Biochemist: The target is a cysteine-rich CPCC domain-containing protein from Bacillota: MNRYDAILLISKDEVMKLDRGERESIILNWWGIDNENPMFDRLPWELQQEIVNEEEPLADIMDKKYDHLLIEAIMTEFVGVRNDYLSKRASQILNKEMRVEGEAEILFACPCCQYQTLEERGQYYICPVCFWEDDGNNQAERYSGPNHMTLQEGKNNFSKFGAVTESLAKSIKLDVKHRYSKIG

The starting minibinder is: SRLLEVIKLFERVFEKLKGESEEVKQKMYKLLQEALLEGNVQEIIEKVKESDFSEEIKEAAVEFLSLYDKDKEFLSDAELKQIEQSLNRNIHQ

Computed backbone of the complex, before any changes:
Amino acid sequence: MNRYDAILLISKDEVMKLDRGERESIILNWWGIDNENPMFDRLPWELQQEIVNEEEPLADIMDKKYDHLLIEAIMTEFVGVRNDYLSKRASQILNKEMRVEGEAEILFACPCCQYQTLEERGQYYICPVCFWEDDGNNQAERYSGPNHMTLQEGKNNFSKFGAVTESLAKSIKLDVKHRYSKIG
Amino acid sequence: SRLLEVIKLFERVFEKLKGESEEVKQKMYKLLQEALLEGNVQEIIEKVKESDFSEEIKEAAVEFLSLYDKDKEFLSDAELKQIEQSLNRNIHQ
């Protein structure tokens, strides 16, 4: 199966696992989407019109019509994710051996944890493995404003806690390190 | 919840920016980024008030920033990170 179909399958499965609070948070975070994002045109026309015309969802956030937005939003989390991870997840969902094929999107290594998670360096992307916010700095002793620590402190905290701060460590998804390659 | 109210006001800022020029959007994104990442929220509120943004955009931005500044000490690190992720997503769309 190709990457798109695998990511769609996995994202549908993830939507089924969301609780009410998680659904509401994602829906509200994505309610400002417009036609400059390619995902907008993939939404059902009626949902497109509701997003354009209403400042907030008209129906209960558990209504299945919002699943379309949730699916598209969750699909963005799988950009650049490894084919072997996608194959494993697709196989589990379908209860049969599935092989995902295609070229994964190129990701750059996070300077803090060395996992290849960043779509572009120096653009303030937030690494999903360690929560480092990438200001483009590669120098260990240099202070990072967005992270309120030096890069070396971030590396030490990741080694000790699994994230750039102890408090953020519990917010890391359990399987996140299986999604991405690590350099070094 | 506090987080959901903050996110709601934040998304309203982006709603009010729809149809604006890229120059106007980038100016507002930079101000929001400074407020969230540098923590100088009151200074940014004054910059927004003194700006040439439309009154509708100013009102939405000031409302968000005022609630964020008031509530940020009651939000967890994970909740604050979610607000930063929302900004990141809107900037990179």

How does it sit?

Structural biologist: Its helix 1 lies against target L28, N29 and the acidic E55 and E56. Helix 5 runs from target S167 past I126 to W30. Every structure and verdict here comes from computation, not measurement.

Biochemist: Binder E15, in helix 1, grazes target W31 and G32. Does E15->V do anything to binding at all?

Structural biologist: Yes, it greatly strengthens predicted binding and becomes the reference, the design we build on. Valine nestles against target W31 and E55. Removing a negative charge beside E55 probably helps.

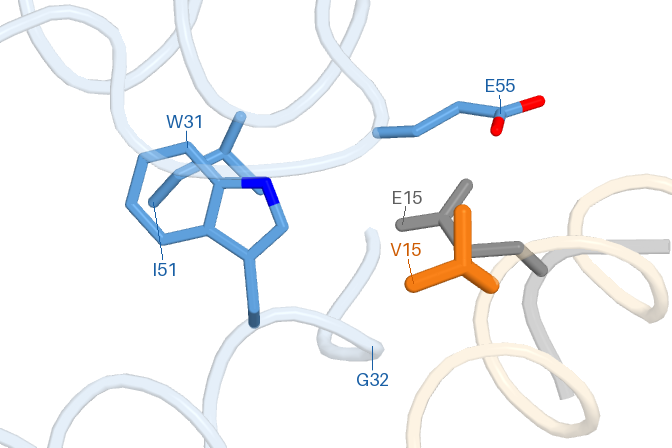
E15->V near target W31 and E55, with the old side chain gray, the new orange and target residues blue. The close-ups each come from a single predicted structure, whose polar contacts are dashed; some don't hold up in repeat predictions, and the text doesn't count them.

Biochemist: Binder E84, in helix 5, sits near the similarly charged target E133. After E84->K, is binding more or less avid?

Structural biologist: Apparently neither; the prediction is about level, so the reference stays. Lysine forms a salt bridge with E133, perhaps offset by the cost of shedding water.

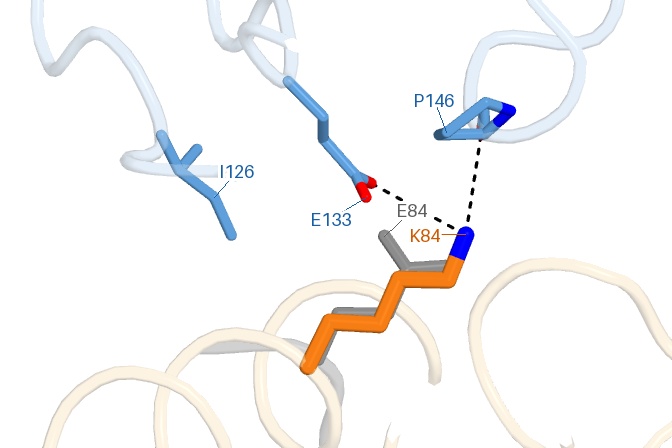
E84->K near target I126, E133 and P146.

Biochemist: Binder V15 rests on target W31 and E55. Explain what V15->K does.

Structural biologist: It leaves predicted binding essentially unchanged, and valine stays. Lysine hydrogen-bonds to the target backbone at W31 and I51. Since both residues serve, losing glutamate may be what matters.

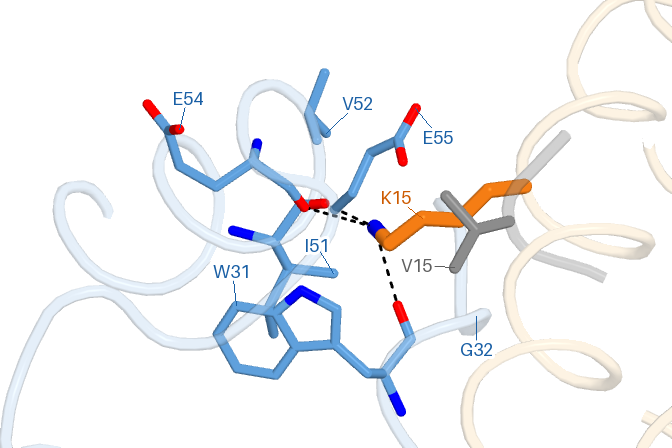
V15->K near target W31, G32 and I51.

Biochemist: Binder R12, in helix 1, salt-bridges target E55, while binder E84 faces target E133. With R12->N and E84->Y, is the variant less sticky?

Structural biologist: Yes, far less sticky in the model, so neither is kept. Asparagine hardly reaches E55, and tyrosine lies against E133. I suspect the lost salt bridge, but cannot exclude the tyrosine.

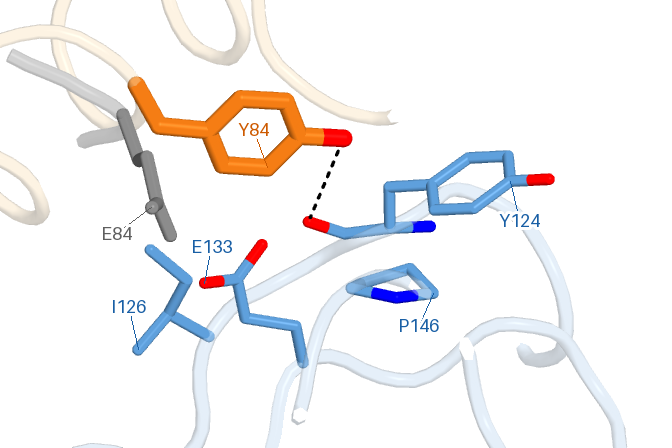
E84->Y near target Y124, I126 and E133.

Biochemist: Binder E11, in helix 1, touches target L28 and N29. Its loop residue K18 bonds to the backbone of target W31 and I51, and its helix 5 residue R89 meets target W30. Would E11->N, K18->R and R89->I compromise the hold?

Structural biologist: Unlikely; the predicted hold tightens, making this the reference. Asparagine keeps L28, arginine adds a backbone hydrogen bond to target I33, and isoleucine covers N29 and W30. Less negative charge and better nonpolar packing could both contribute, though no change is isolated.

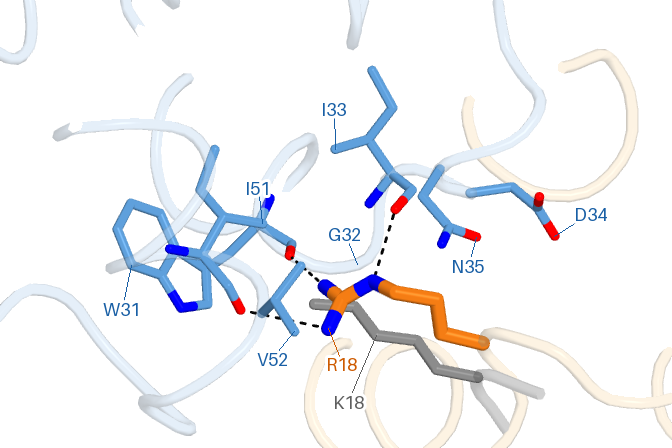
K18->R near target W31, I33 and I51.

Biochemist: In helix 1, F10 has no lasting target contact, and V15 touches target W31. Do F10->K and V15->K do anything to binding?

Structural biologist: Yes, they strengthen it in the prediction, and both enter the reference. Binder K10 hydrogen-bonds to the target backbone at N29, and K15 does so at W31, I51 and E54. Lysines plausibly suit this acidic region. V15->K alone is neutral in the earlier background, so either F10->K or the new surroundings may matter.

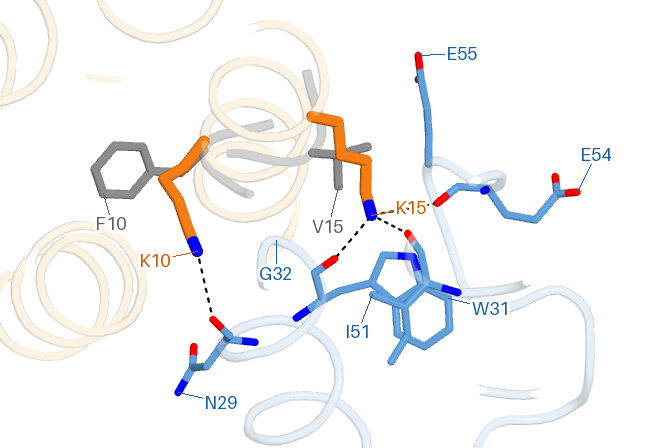
F10->K and V15->K near target N29, W31, I51 and E54.

Biochemist: Binder Q33, in helix 2, brushes target Y124. Binder H92, in helix 5, touches target Y125 and bonds to the Q123 backbone. After Q33->R and H92->K, is binding more or less avid?

Structural biologist: Neither, by the prediction, and the reference stands. Arginine leans on Y124, while lysine preserves histidine's contacts, suggesting an even trade.

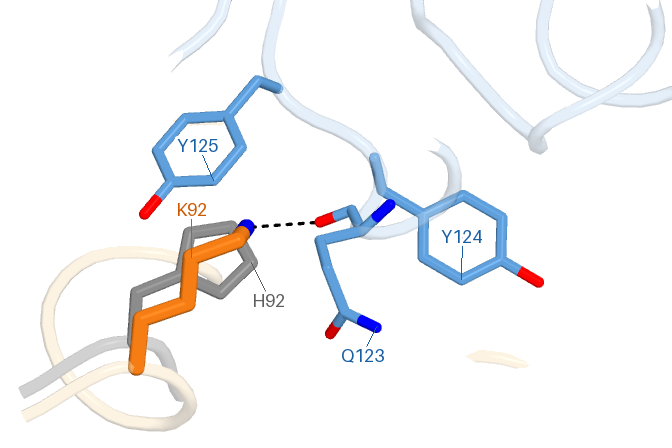
H92->K near target Q123, Y124 and Y125.

Biochemist: Binder L4, in helix 1, contacts target E24 and L28. Binder E38, in helix 2, skims target G145 and P146. Explain what L4->Y and E38->Q do.

Structural biologist: They leave modelled binding about the same and are dropped. Tyrosine adds a hydrogen bond to target E56, but binder K8 loses packing there and on L28, possibly cancelling the benefit. Glutamine remains peripheral.

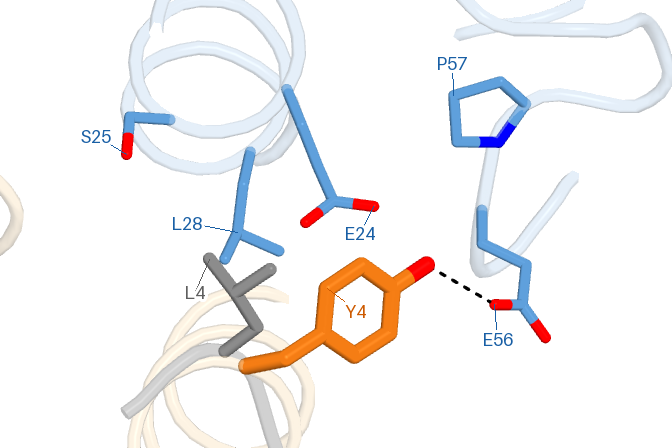
L4->Y near target E24, L28 and E56.

Biochemist: Take that same L4, plus binder S86 in helix 5, which bonds to the backbone of target N29. With L4->S and S86->R, is the variant less sticky?

Structural biologist: Yes, predicted stickiness falls sharply, so the reference stays. The small serine scarcely reaches target L28. Arginine still bonds to N29, though not its backbone, and binder Q82 loses contact with N29. Lost packing or crowding could be responsible.

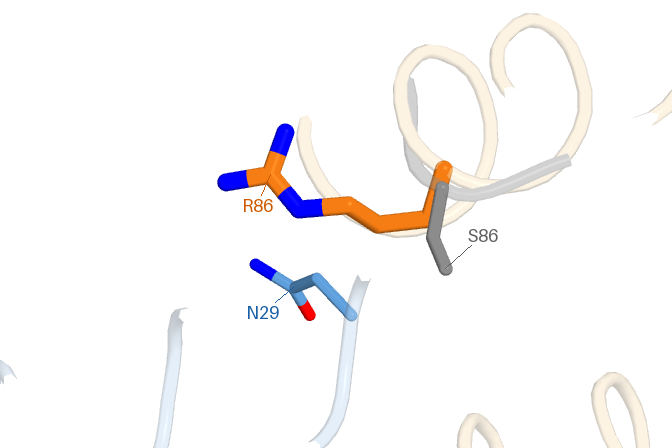
S86->R near target N29.

Biochemist: Binder N11 bonds to the target backbone at L28 and G32, binder E38 is peripheral, and D77 in helix 5 hydrogen-bonds to target S167. Would N11->Q, E38->H and D77->F compromise the hold?

Structural biologist: Yes, the computed hold weakens, and none is kept. Glutamine retains those backbone bonds and histidine stays peripheral. Phenylalanine touches target L168 but loses S167, while binder K81 loses its bond to target F131. That suggests trouble along helix 5, without proving it.

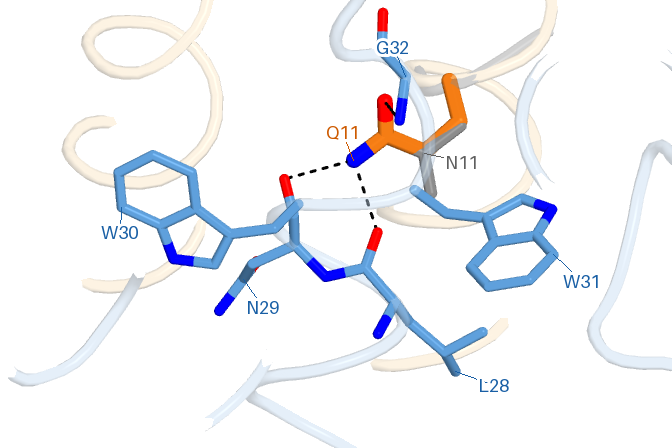
N11->Q near target L28, N29, W31 and G32.

Biochemist: Binder E22, in helix 2, lies near target E36, and N90 in helix 5 bonds to the backbone of target G32. Do E22->K and N90->D do anything to binding?

Structural biologist: Not really; they are predicted to be neutral and are set aside. Lysine finds no steady partner, and aspartate bonds to the backbone of target I33 instead, probably an equivalent exchange.

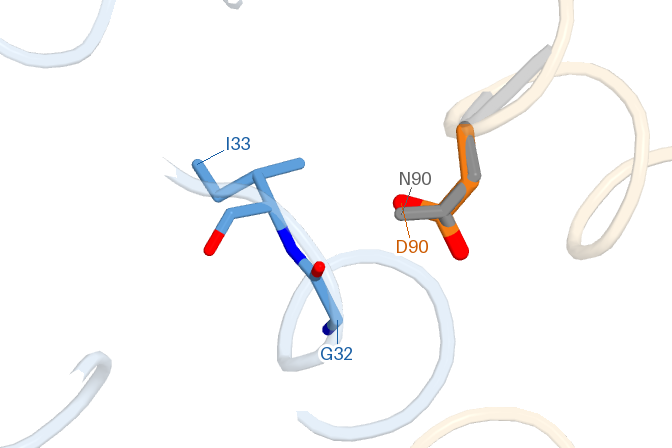
N90->D near target G32 and I33.

Biochemist: Binder K10 bonds to the backbone of target N29, and binder I89 covers N29 and W30. After K10->E and I89->P, is binding more or less avid?

Structural biologist: Far less avid, the model suggests, so both are discarded. Neither new residue keeps steady target contact, and binder K81 loses target F131. Proline may distort helix 5, and glutamate may be repelled by the acidic surface.

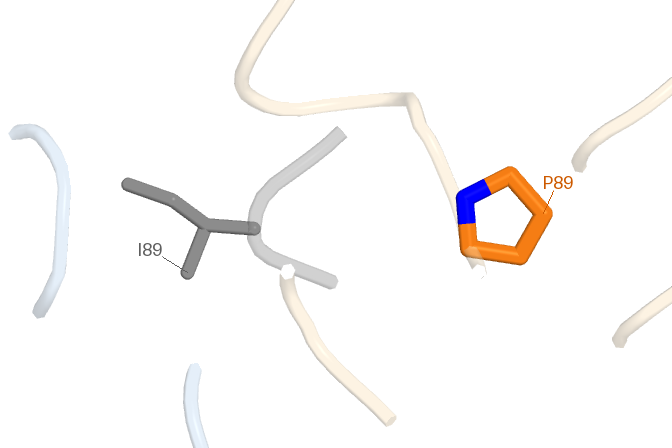
I89->P, with the old binder overlaid on the new pose and no target residue near enough to draw.

Biochemist: Binder R18 touches target D34 and V52, bonding to the latter's backbone. Explain what R18->W does.

Structural biologist: It leaves expected binding about level, so arginine stays. Tryptophan loses the hydrogen bond but also reaches target N35 and F40, which may compensate.

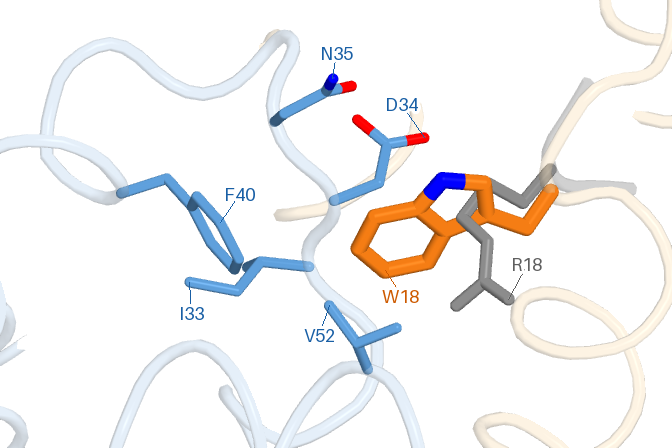
R18->W near target D34, N35, F40 and V52.

Biochemist: Binder K81 lies across target I126, F131 and L168 and salt-bridges E133. With K81->E, is the variant less sticky?

Structural biologist: No, about equally sticky in the prediction, and lysine stays. Glutamate keeps only the I126 packing and puts a like charge near E133. The contacts don't explain this tolerance.

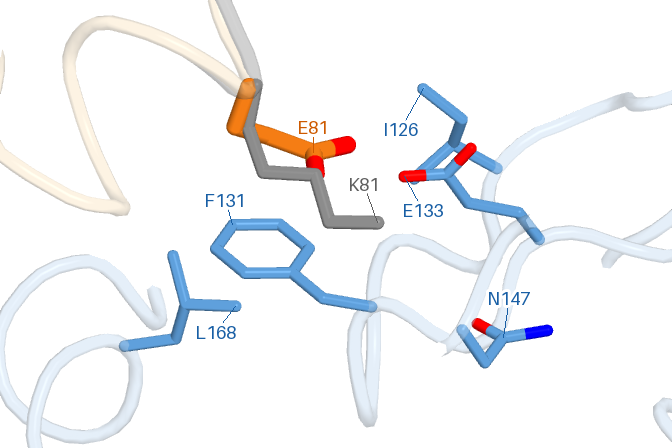
K81->E near target I126, F131, E133 and L168.

Biochemist: Binder E22 still neighbours target E36. Would E22->K alone compromise the hold?

Structural biologist: Unlikely; the modelled hold stays much the same, as does the reference. Lysine makes no lasting contact, so the original repulsion is probably minor.

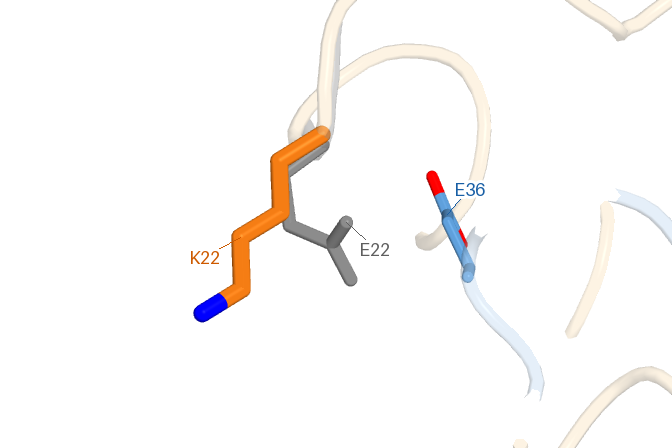
E22->K with target E36.

Biochemist: Does E22->Y, at that same spot, do anything to binding?

Structural biologist: Not really; it is computed as neutral and not kept. Tyrosine also finds no stable partner, suggesting that charge matters little here.

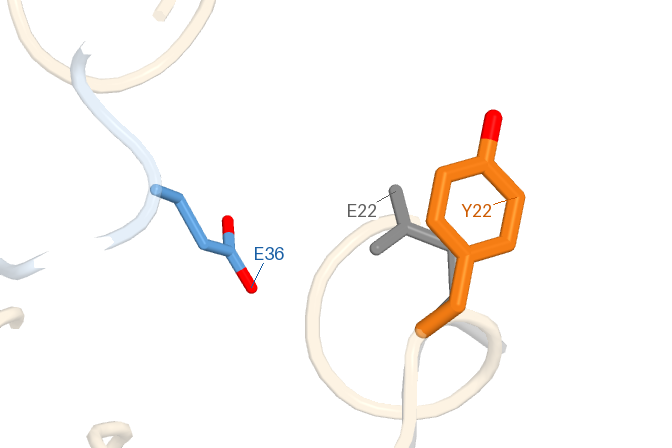
E22->Y with target E36.

Biochemist: Binder Y68, in helix 4, has no consistent target contact, and binder E84 still faces target E133. After Y68->F and E84->K, is binding more or less avid?

Structural biologist: Apparently neither; predicted binding looks unchanged, and the reference stands. Phenylalanine stays off the interface. Lysine salt-bridges E133 and bonds to the backbone of target P146, so added contacts again bring no evident gain.

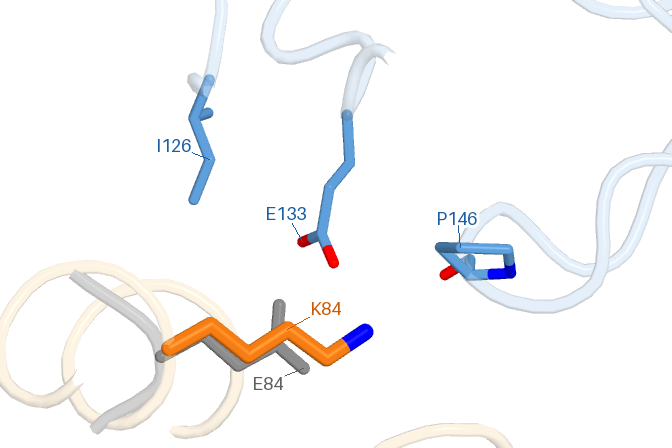
E84->K near target I126, E133 and P146.

Biochemist: Which variant ranks best overall?

Structural biologist: The one carrying F10->K, E11->N, E15->K, K18->R and R89->I: SRLLEVIKLKNRVFKKLRGESEEVKQKMYKLLQEALLEGNVQEIIEKVKESDFSEEIKEAAVEFLSLYDKDKEFLSDAELKQIEQSLNINIHQ

It is predicted to bind far better than the start, with a confidently modelled interface.

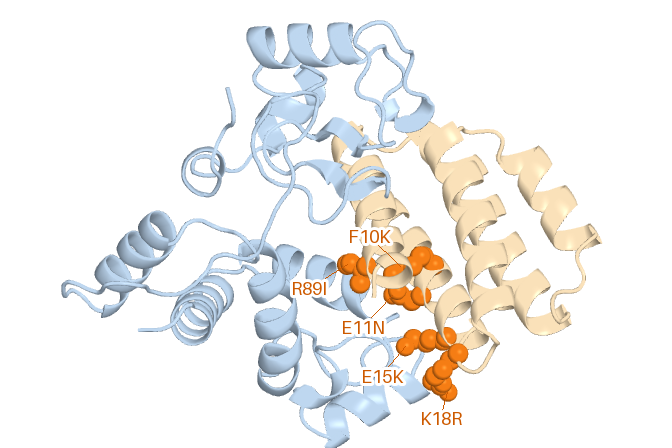
The final complex, with the target pale blue, the binder pale orange and side chains differing from the start as orange spheres.

Biochemist: What does this target want from a binder?

Structural biologist: The predictions favor a helix 1 offering positive charge and hydrogen-bond donors. Binder K8 and R12 pair with target E56 and E55, while binder K10, N11, K15 and the loop's R18 engage the target backbone around L28 to G32 and I51 to E54. Valine also serves at binder position 15, at least in the earlier background, and tryptophan at 18.

They also favor a bulky residue at binder position 4, isoleucine at 89 against target W30, and small polar residues at 77 and 86, although that evidence comes from combined changes. Avoid glutamate at 15, and probably glutamate at 10, proline at 89 or losing R12. Reversing charges at binder positions 22, 81 or 84 makes little predicted difference.